# Substitutions in a minibinder against a DUF2384 domain-containing protein

The target was a DUF2384 domain-containing protein from Bacteroidota.

Target sequence: MLVREKQWLKLRQKLKDDFGKAPDVNAILFLIGIRELGKLKKKFTKEEKQDLMHIATCSILSVSGYYELKAVDQEGWPHWVAKKPLPVMDLIEQEDFLKDHIIRYFEEMELL

Starting binder sequence: MTKSERIILKIKEILKSIKNGGVPFGEVLKLLSTAKKFAKENPDDKKLQKATKELKNTVSDVIIN

A model of the two together, with the target as the first chain:
């Protein structure tokens, strides 16, 4: 069944309508990370972008119990701890797993 | 002041805040949604169109580029 791919295309189209370009998975994770940080600024360093993408991954996977929020530091950066190991998955399964959690994130937040 | 003028001023304030250390992202998303809706309803308001496009491009450039 390709229901997930239809949901994914619908999400990308909505984000294209909002921002003018259809983001790829990495840009969507970055967007989620900025939302979890709570602050948009003119420029993020490459290291900050990587950190925000990691934060996004932790946040979207936390609803399934893989990560737990430990603290938010003075600058507003959330710090996550792993709570249980991720399932063993091939590359296709990993992509689907990530897309499923991203889709759930946007549906729960009614973002955009 | 008109509603369009209020939206344009808020866009200018948000753009300045992005340059000066950042702005709450939820406020940016809400303003962009409001501005895009009102710009669609007022296609001849060139100042609103320009301001809305500038906000959209600024956010898009941060996220995608």
């Amino acid at each position: 069944m390709l229901v997930r791919e239809k949901q994914w295309l619908k999400l990308r189209q909505k984000l294209k309508d909002d921002f003018g370009k259809a983001p790829d998975v990495n840009a969507i994770l970055f967007l989620i990370g900025i939302r979890e940080l709570g602050k948009l600024k003119k420029k993020f360093t490459k290291e900050e972008k990587q950190d925000l993408m990691h934060i996004a991954t932790c946040s979207i996977l936390s609803v399934s119990g893989y990560y737990e929020l430990k603290a938010v530091d003075q600058e507003g950066w959330p710090h996550w701890v792993a709570k249980k190991p991720l399932p063993v998955m091939d590359l296709i399964e990993q992509e689907d797993f990530l897309k499923d959690h991203i889709i759930r994130y946007f549906e729960e937040m009614e973002l955009l | 002041m008109t509603k369009s003028e209020r939206i344009i001023l808020k866009i200018k304030e948000i753009l300045k805040s992005i340059k000066n250390g950042g702005v709450p992202f939820g406020e940016v998303l809400k303003l962009l949604s409001t501005a895009k809706k009102f710009a669609k309803e007022n296609p001849d308001d060139k100042k609103l169109q320009k301001a809305t496009k500038e906000l959209k491009n600024t956010v898009s450039d941060v996220i995608i580029n």

All structures and changes in binding described here were computed, and none was measured.

1. The first candidate made the substitution F25→D in helix 2 of the starting binder, which served as the initial reference. F25 lay against target L31, I34, R35 and L40, and its backbone hydrogen-bonded to that of target G38. Introducing F25→D decreased the predicted affinity, and F25 was kept. The candidate could not be placed on the target with confidence, so its contacts were unknown. A short, charged aspartate was probably a poor replacement for an aromatic ring on this largely nonpolar patch.

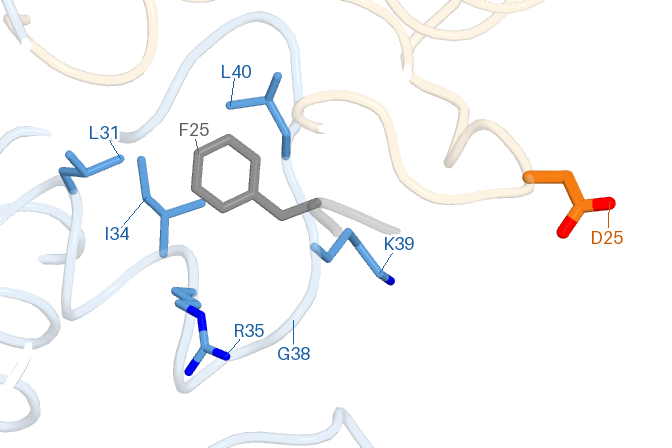
F25→D laid onto the earlier design's pose, with the old side chain in gray, the new one in orange, and target L31, I34, R35, G38, K39 and L40 in blue. Here and below, any dashes link polar atoms that lie close in one sampled model; the description keeps to bonds found in a majority of the models.

2. V62→I changed a valine in binder helix 3 that contacted target L40, K42 and F44. When this substitution was modeled, the complex was stabilized, and the candidate became the reference. I62 met the same target loop residues. Its extra carbon probably filled the space beside them more completely while preserving the branched, nonpolar character of valine.

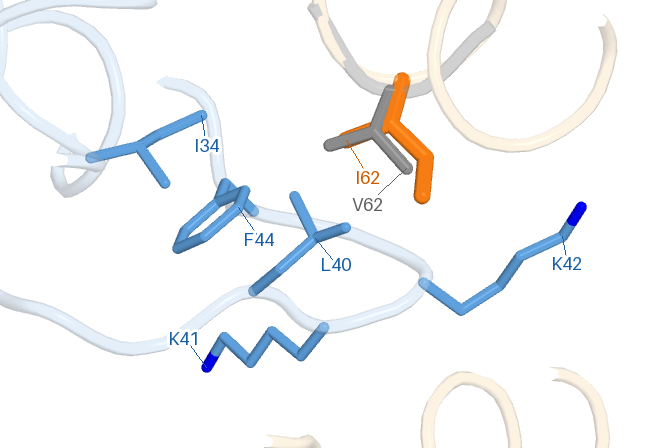
Binder V62→I with target I34, L40, K41, K42 and F44.

3. L29→M replaced a leucine in binder helix 2 that rested on target F19. With this substitution adopted, the target was predicted to be held more tightly, so M29 joined I62 in the reference. Methionine also lay against F19, while binder I18 lost its contact with target L40. The longer, unbranched side chain may have adapted better to the aromatic ring, although no new partner appeared to explain the gain.

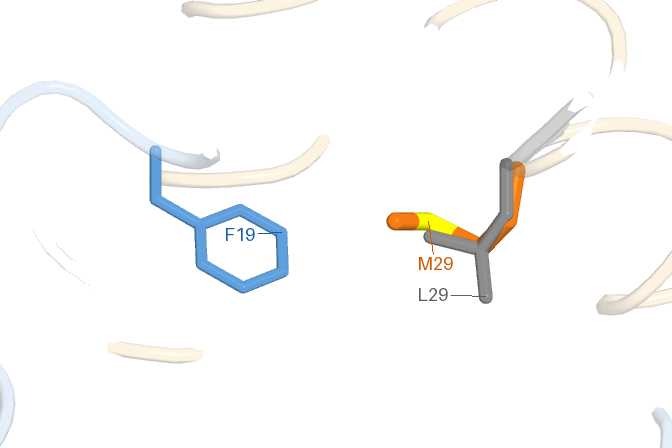
Binder L29→M beside target F19.

4. K36→L removed a lysine in binder helix 2 that hydrogen-bonded to the backbone of target D17 and D18 and formed a salt bridge with D18. Introducing leucine left the predicted affinity about the same, and K36 stayed. L36 leaned on target D18, which binder K56 now also touched. The lost polar bonds may have been worth little in competition with water, or the new packing may have offset them.

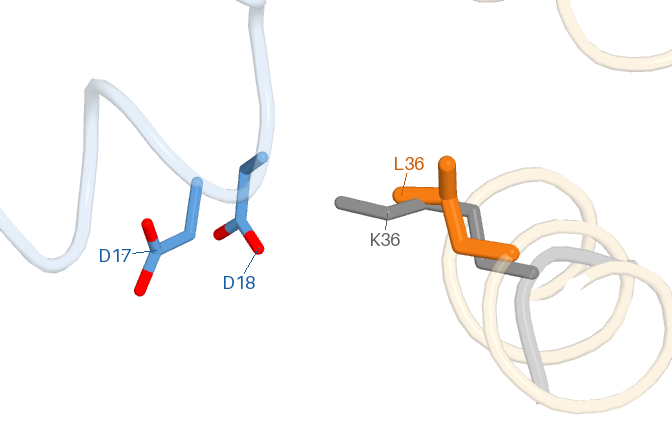
Binder K36→L with target D17 and D18.

5. I64→S altered the loop at the binder's C-terminus, where isoleucine sat against target F19, K21 and P23. When it was modeled, the complex was strongly destabilized, and the reference stood. S64 only grazed K21. Elsewhere, binder V59 lost target L40, while binder I18 reached L40, binder K56 met target D18, and the backbone of binder N65 hydrogen-bonded to target K49. These additions apparently could not make up for the nonpolar surface lost with isoleucine.

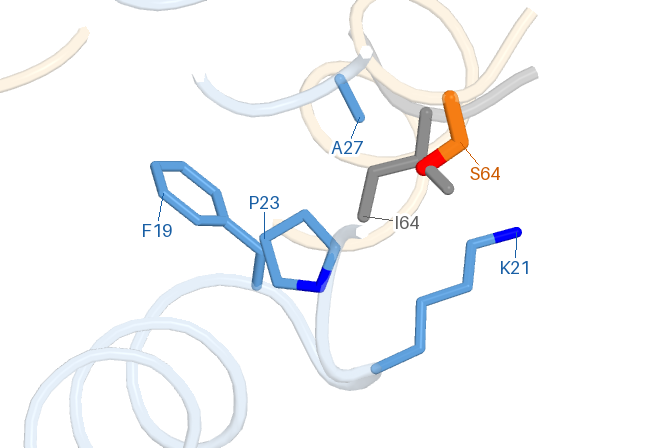
Binder I64→S with target F19, K21, P23 and A27.

6. V23→L lengthened a side chain in the loop between binder helices 1 and 2, where V23 shared a backbone hydrogen bond with target L40. The prediction was that, should leucine be adopted, the target would be held far more weakly, and it was not carried forward. L23 kept that bond, but binder I18 lost both its contact with target K41 and its backbone hydrogen bond to target K42. The larger residue may have disturbed how this stretch of binder lay along the target loop.

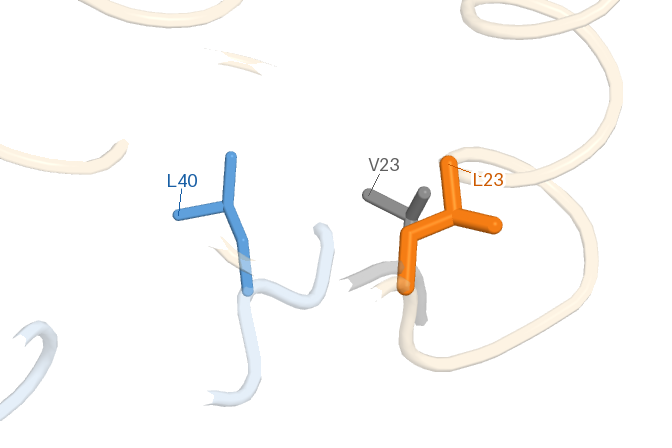
Binder V23→L beside target L40.

7. I18→V shortened the residue in binder helix 1 that touched target K41 and K42 and paired with the backbone of K42. Introducing it left the computed affinity essentially unchanged, and the reference retained I18. V18 preserved both the packing and the hydrogen bond, which suggested that isoleucine's additional carbon contributed little here.

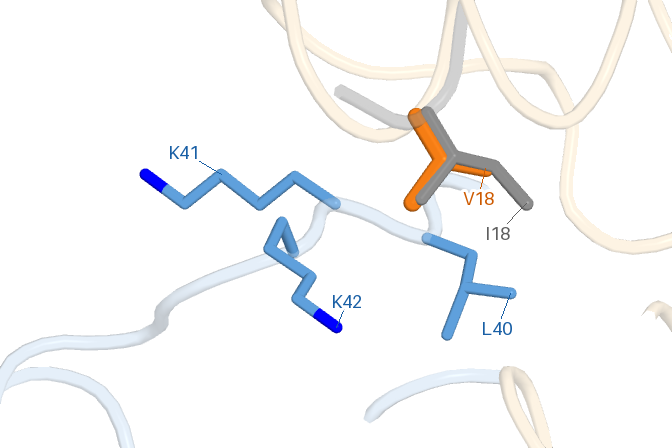
Binder I18→V with target L40, K41 and K42.

8. I63→N placed an amide in binder helix 3, where isoleucine contacted target F19 and L31. When this change was modeled, the complex was greatly destabilized, and I63 was kept. No reliable bound arrangement emerged from which to read new contacts. Asparagine probably covered these hydrophobic residues poorly, and burying its amide against them would cost hydrogen bonds to water without replacing them.

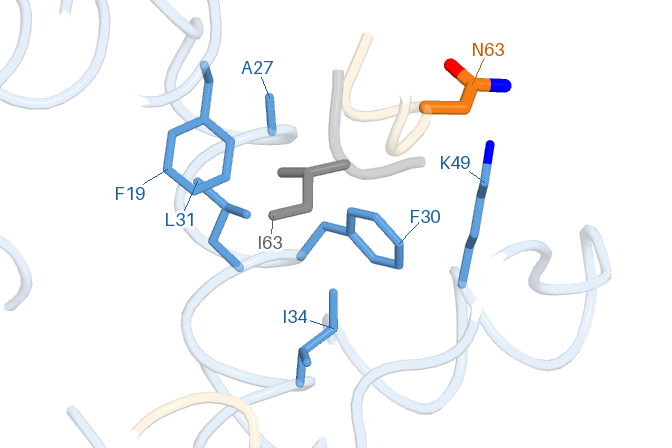
Binder I63→N with target F19, A27, F30, L31, I34 and K49.

9. K56→Q exchanged a lysine in binder helix 3, lying against target F19, for a neutral residue. With glutamine adopted, the target was expected to be held more tightly, and the reference now carried M29, Q56 and I62. Q56 maintained the F19 contact and added a hydrogen bond to the backbone of target D18. The gain plausibly came from an amide placed to make that bond without giving up the packing.

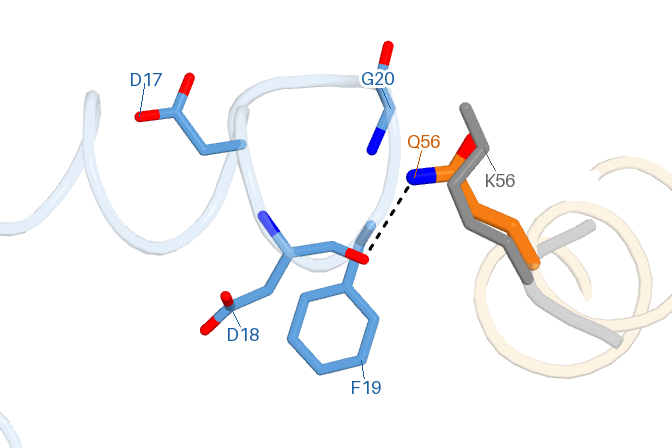
Binder K56→Q with target D17, D18, F19 and G20.

10. I64→T returned to the binder's terminal loop, where I64 touched target K21 and P23 in the current reference. Introducing threonine lowered the predicted affinity, so I64 remained. T64 packed against K21 and hydrogen-bonded to it but no longer reached P23, and binder I63 gained a contact with target A27. Together with the serine result, this suggested that nonpolar bulk was worth more at position 64 than a hydroxyl group, even one that found a partner.

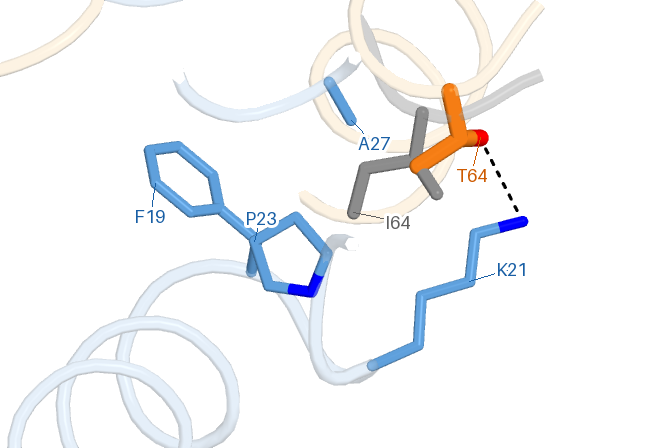
Binder I64→T with target F19, K21, P23 and A27.

11. S60→A took the hydroxyl from a serine in binder helix 3 that touched target F19 and hydrogen-bonded to its backbone. When it was modeled, the stability of the complex was largely unaffected, and S60 stayed. A60 still contacted F19 without the hydrogen bond. That bond seemed to bring little net benefit, perhaps because it only repaid the cost of stripping water from the hydroxyl.

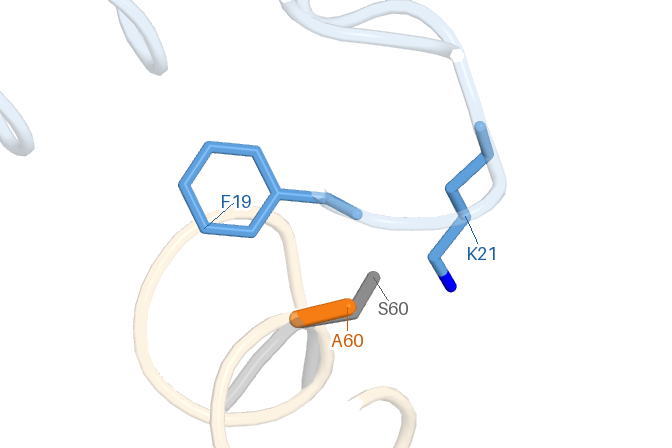
Binder S60→A with target F19 and K21.

12. V23→A trimmed the binder loop residue whose backbone paired with that of target L40. Should alanine be adopted, the computation indicated, the target would be held more tightly, and this candidate became the reference. A23 made the same backbone bond, so the contacts alone did not explain the improvement. With alanine ahead of valine and leucine well behind it, a small side chain probably let the loop settle more easily against the target.

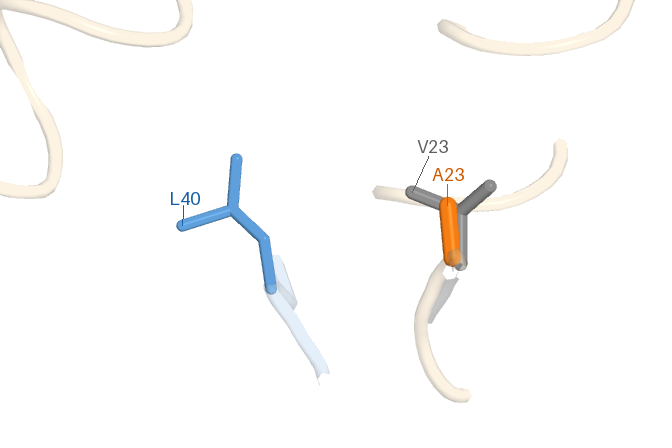
Binder V23→A beside target L40.

13. P24→T changed the next residue in that binder loop, a proline that only brushed target G38. Introducing it reduced the computed affinity, and P24 was retained. T24 was similarly marginal at G38, but contacts disappeared elsewhere: binder I18 stopped packing against target K42, binder F25 against target K39, and binder V59 against target L40. Proline restricts backbone rotation, so it may have served by holding the loop in a shape that positioned other residues.

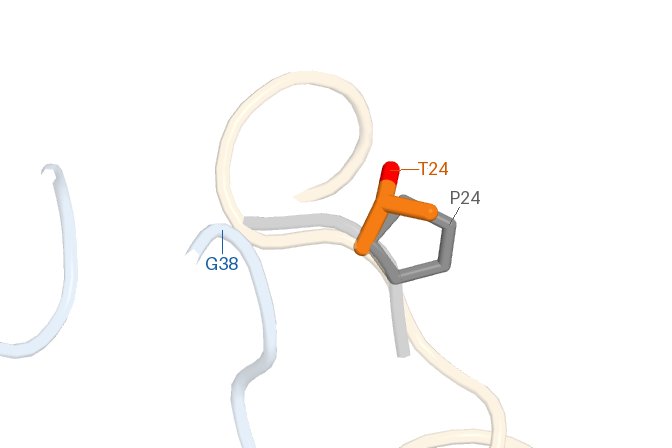
Binder P24→T beside target G38.

14. I62→Y put an aromatic ring in binder helix 3, where isoleucine met target L40, K42 and F44. When tyrosine was modeled, the complex was severely destabilized, and I62 stayed. Y62 kept only K42. Binder I18, V59 and S60 also lost their packing against target K42, L40 and F19, respectively, although binder Q56 gained a hydrogen bond to the F19 backbone and binder I63 reached L40. The ring was probably too bulky for a site that accommodated valine and isoleucine, and shifted the surrounding interface.

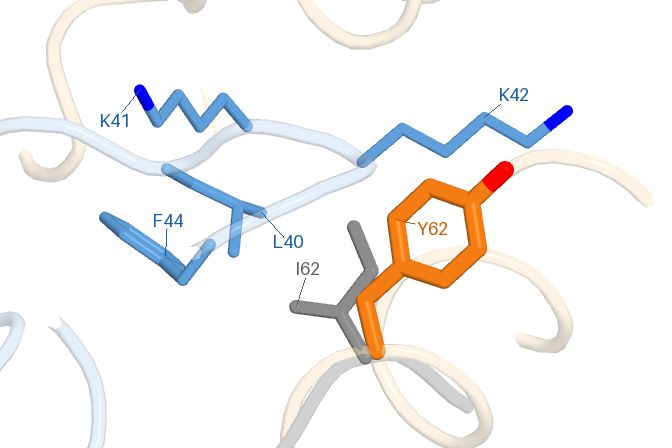
Binder I62→Y with target L40, K41, K42 and F44.

15. G22→S added a side chain to a binder loop glycine at the fringe of target K39, L40 and K41. With serine adopted, the target was predicted to be held about equally tightly, and the reference kept G22. S22 made the same glancing approach to those residues. The position appeared to have room for a small side chain but to offer it no useful partner.

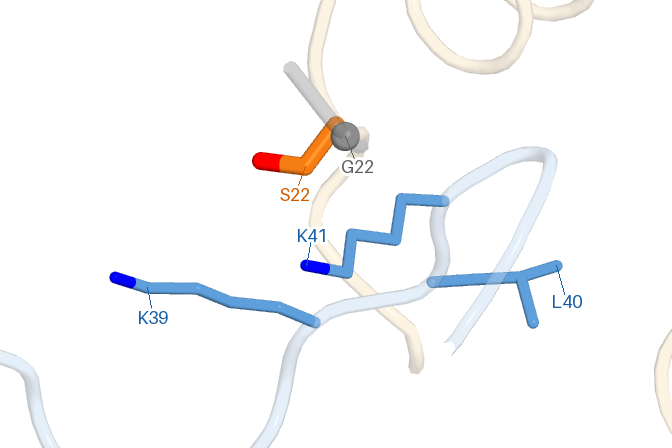
Binder G22→S with target K39, L40 and K41.

16. M29→Y replaced the methionine in binder helix 2 that lay on target F19. Introducing tyrosine made no clear difference to the predicted affinity, and M29 was kept. Y29 packed against target D18 and F19 and hydrogen-bonded to target K14 and D18, while binder L32 came into contact with F19. The cost of desolvating the polar groups may have canceled the value of these additions. Either long side chain seemed able to cover F19.

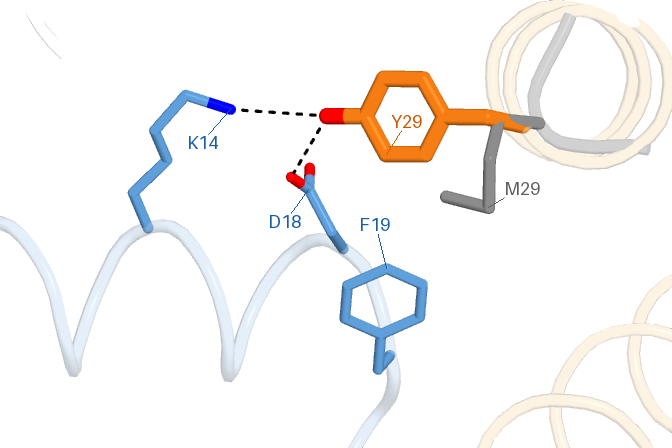
Binder M29→Y with target K14, D18 and F19.

17. S60→V set a branched, nonpolar residue in binder helix 3 in place of the serine that contacted target F19 and bonded to its backbone. When it was modeled, the complex was about as stable as before, and the reference stood. V60 touched target F19 and K21. Binder I63 gained contacts with target I34 and L40, while binder V59 lost L40. As with alanine, the serine hydrogen bond appeared dispensable, and the rearranged packing brought no evident advantage.

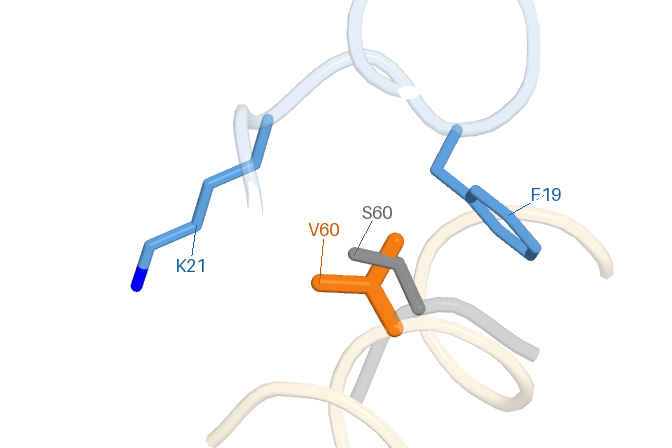
Binder S60→V with target F19 and K21.

The best design overall was candidate 12, which carried V23→A + L29→M + K56→Q + V62→I and ranked far above the starting binder in predicted binding. Its interface was modeled with confidence.

Final binder sequence: MTKSERIILKIKEILKSIKNGGAPFGEVMKLLSTAKKFAKENPDDKKLQKATKELQNTVSDIIIN

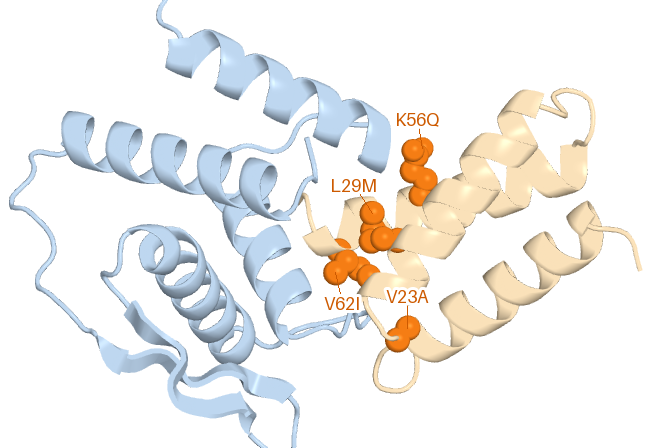
The whole final complex, with the target in pale blue, the binder in pale orange, and the side chains that differ from the start as orange spheres.

The predictions favored a binder that covered two nonpolar regions of the target, one around F19 and P23 and the other across L31, I34, L40 and F44. Binder F25, I63 and I64 supplied much of that cover, and every polar replacement tried at those positions weakened predicted binding. Binder position 62 called for an aliphatic residue of intermediate size, with isoleucine ahead of valine and far ahead of tyrosine. Beside target F19, methionine was preferred to leucine at binder position 29, with tyrosine comparable to methionine. Glutamine, which reached the target D18 backbone, was preferred to lysine at position 56. Binder V28 and V59 also packed against the target in the final model, and binder D61 formed a salt bridge with target K21, but none of these was varied.

Along the target loop from G38 to K42, the favored design made backbone hydrogen bonds through binder residues 18, 23 and 25, with a small alanine at 23 and proline at 24. Binder positions 18, 22, 36 and 60 tolerated the substitutions tried without benefiting from them. The predictions argued against enlarging position 23, replacing the loop proline, crowding position 62, or trading the hydrophobic side chains at 25, 63 and 64 for smaller polar ones.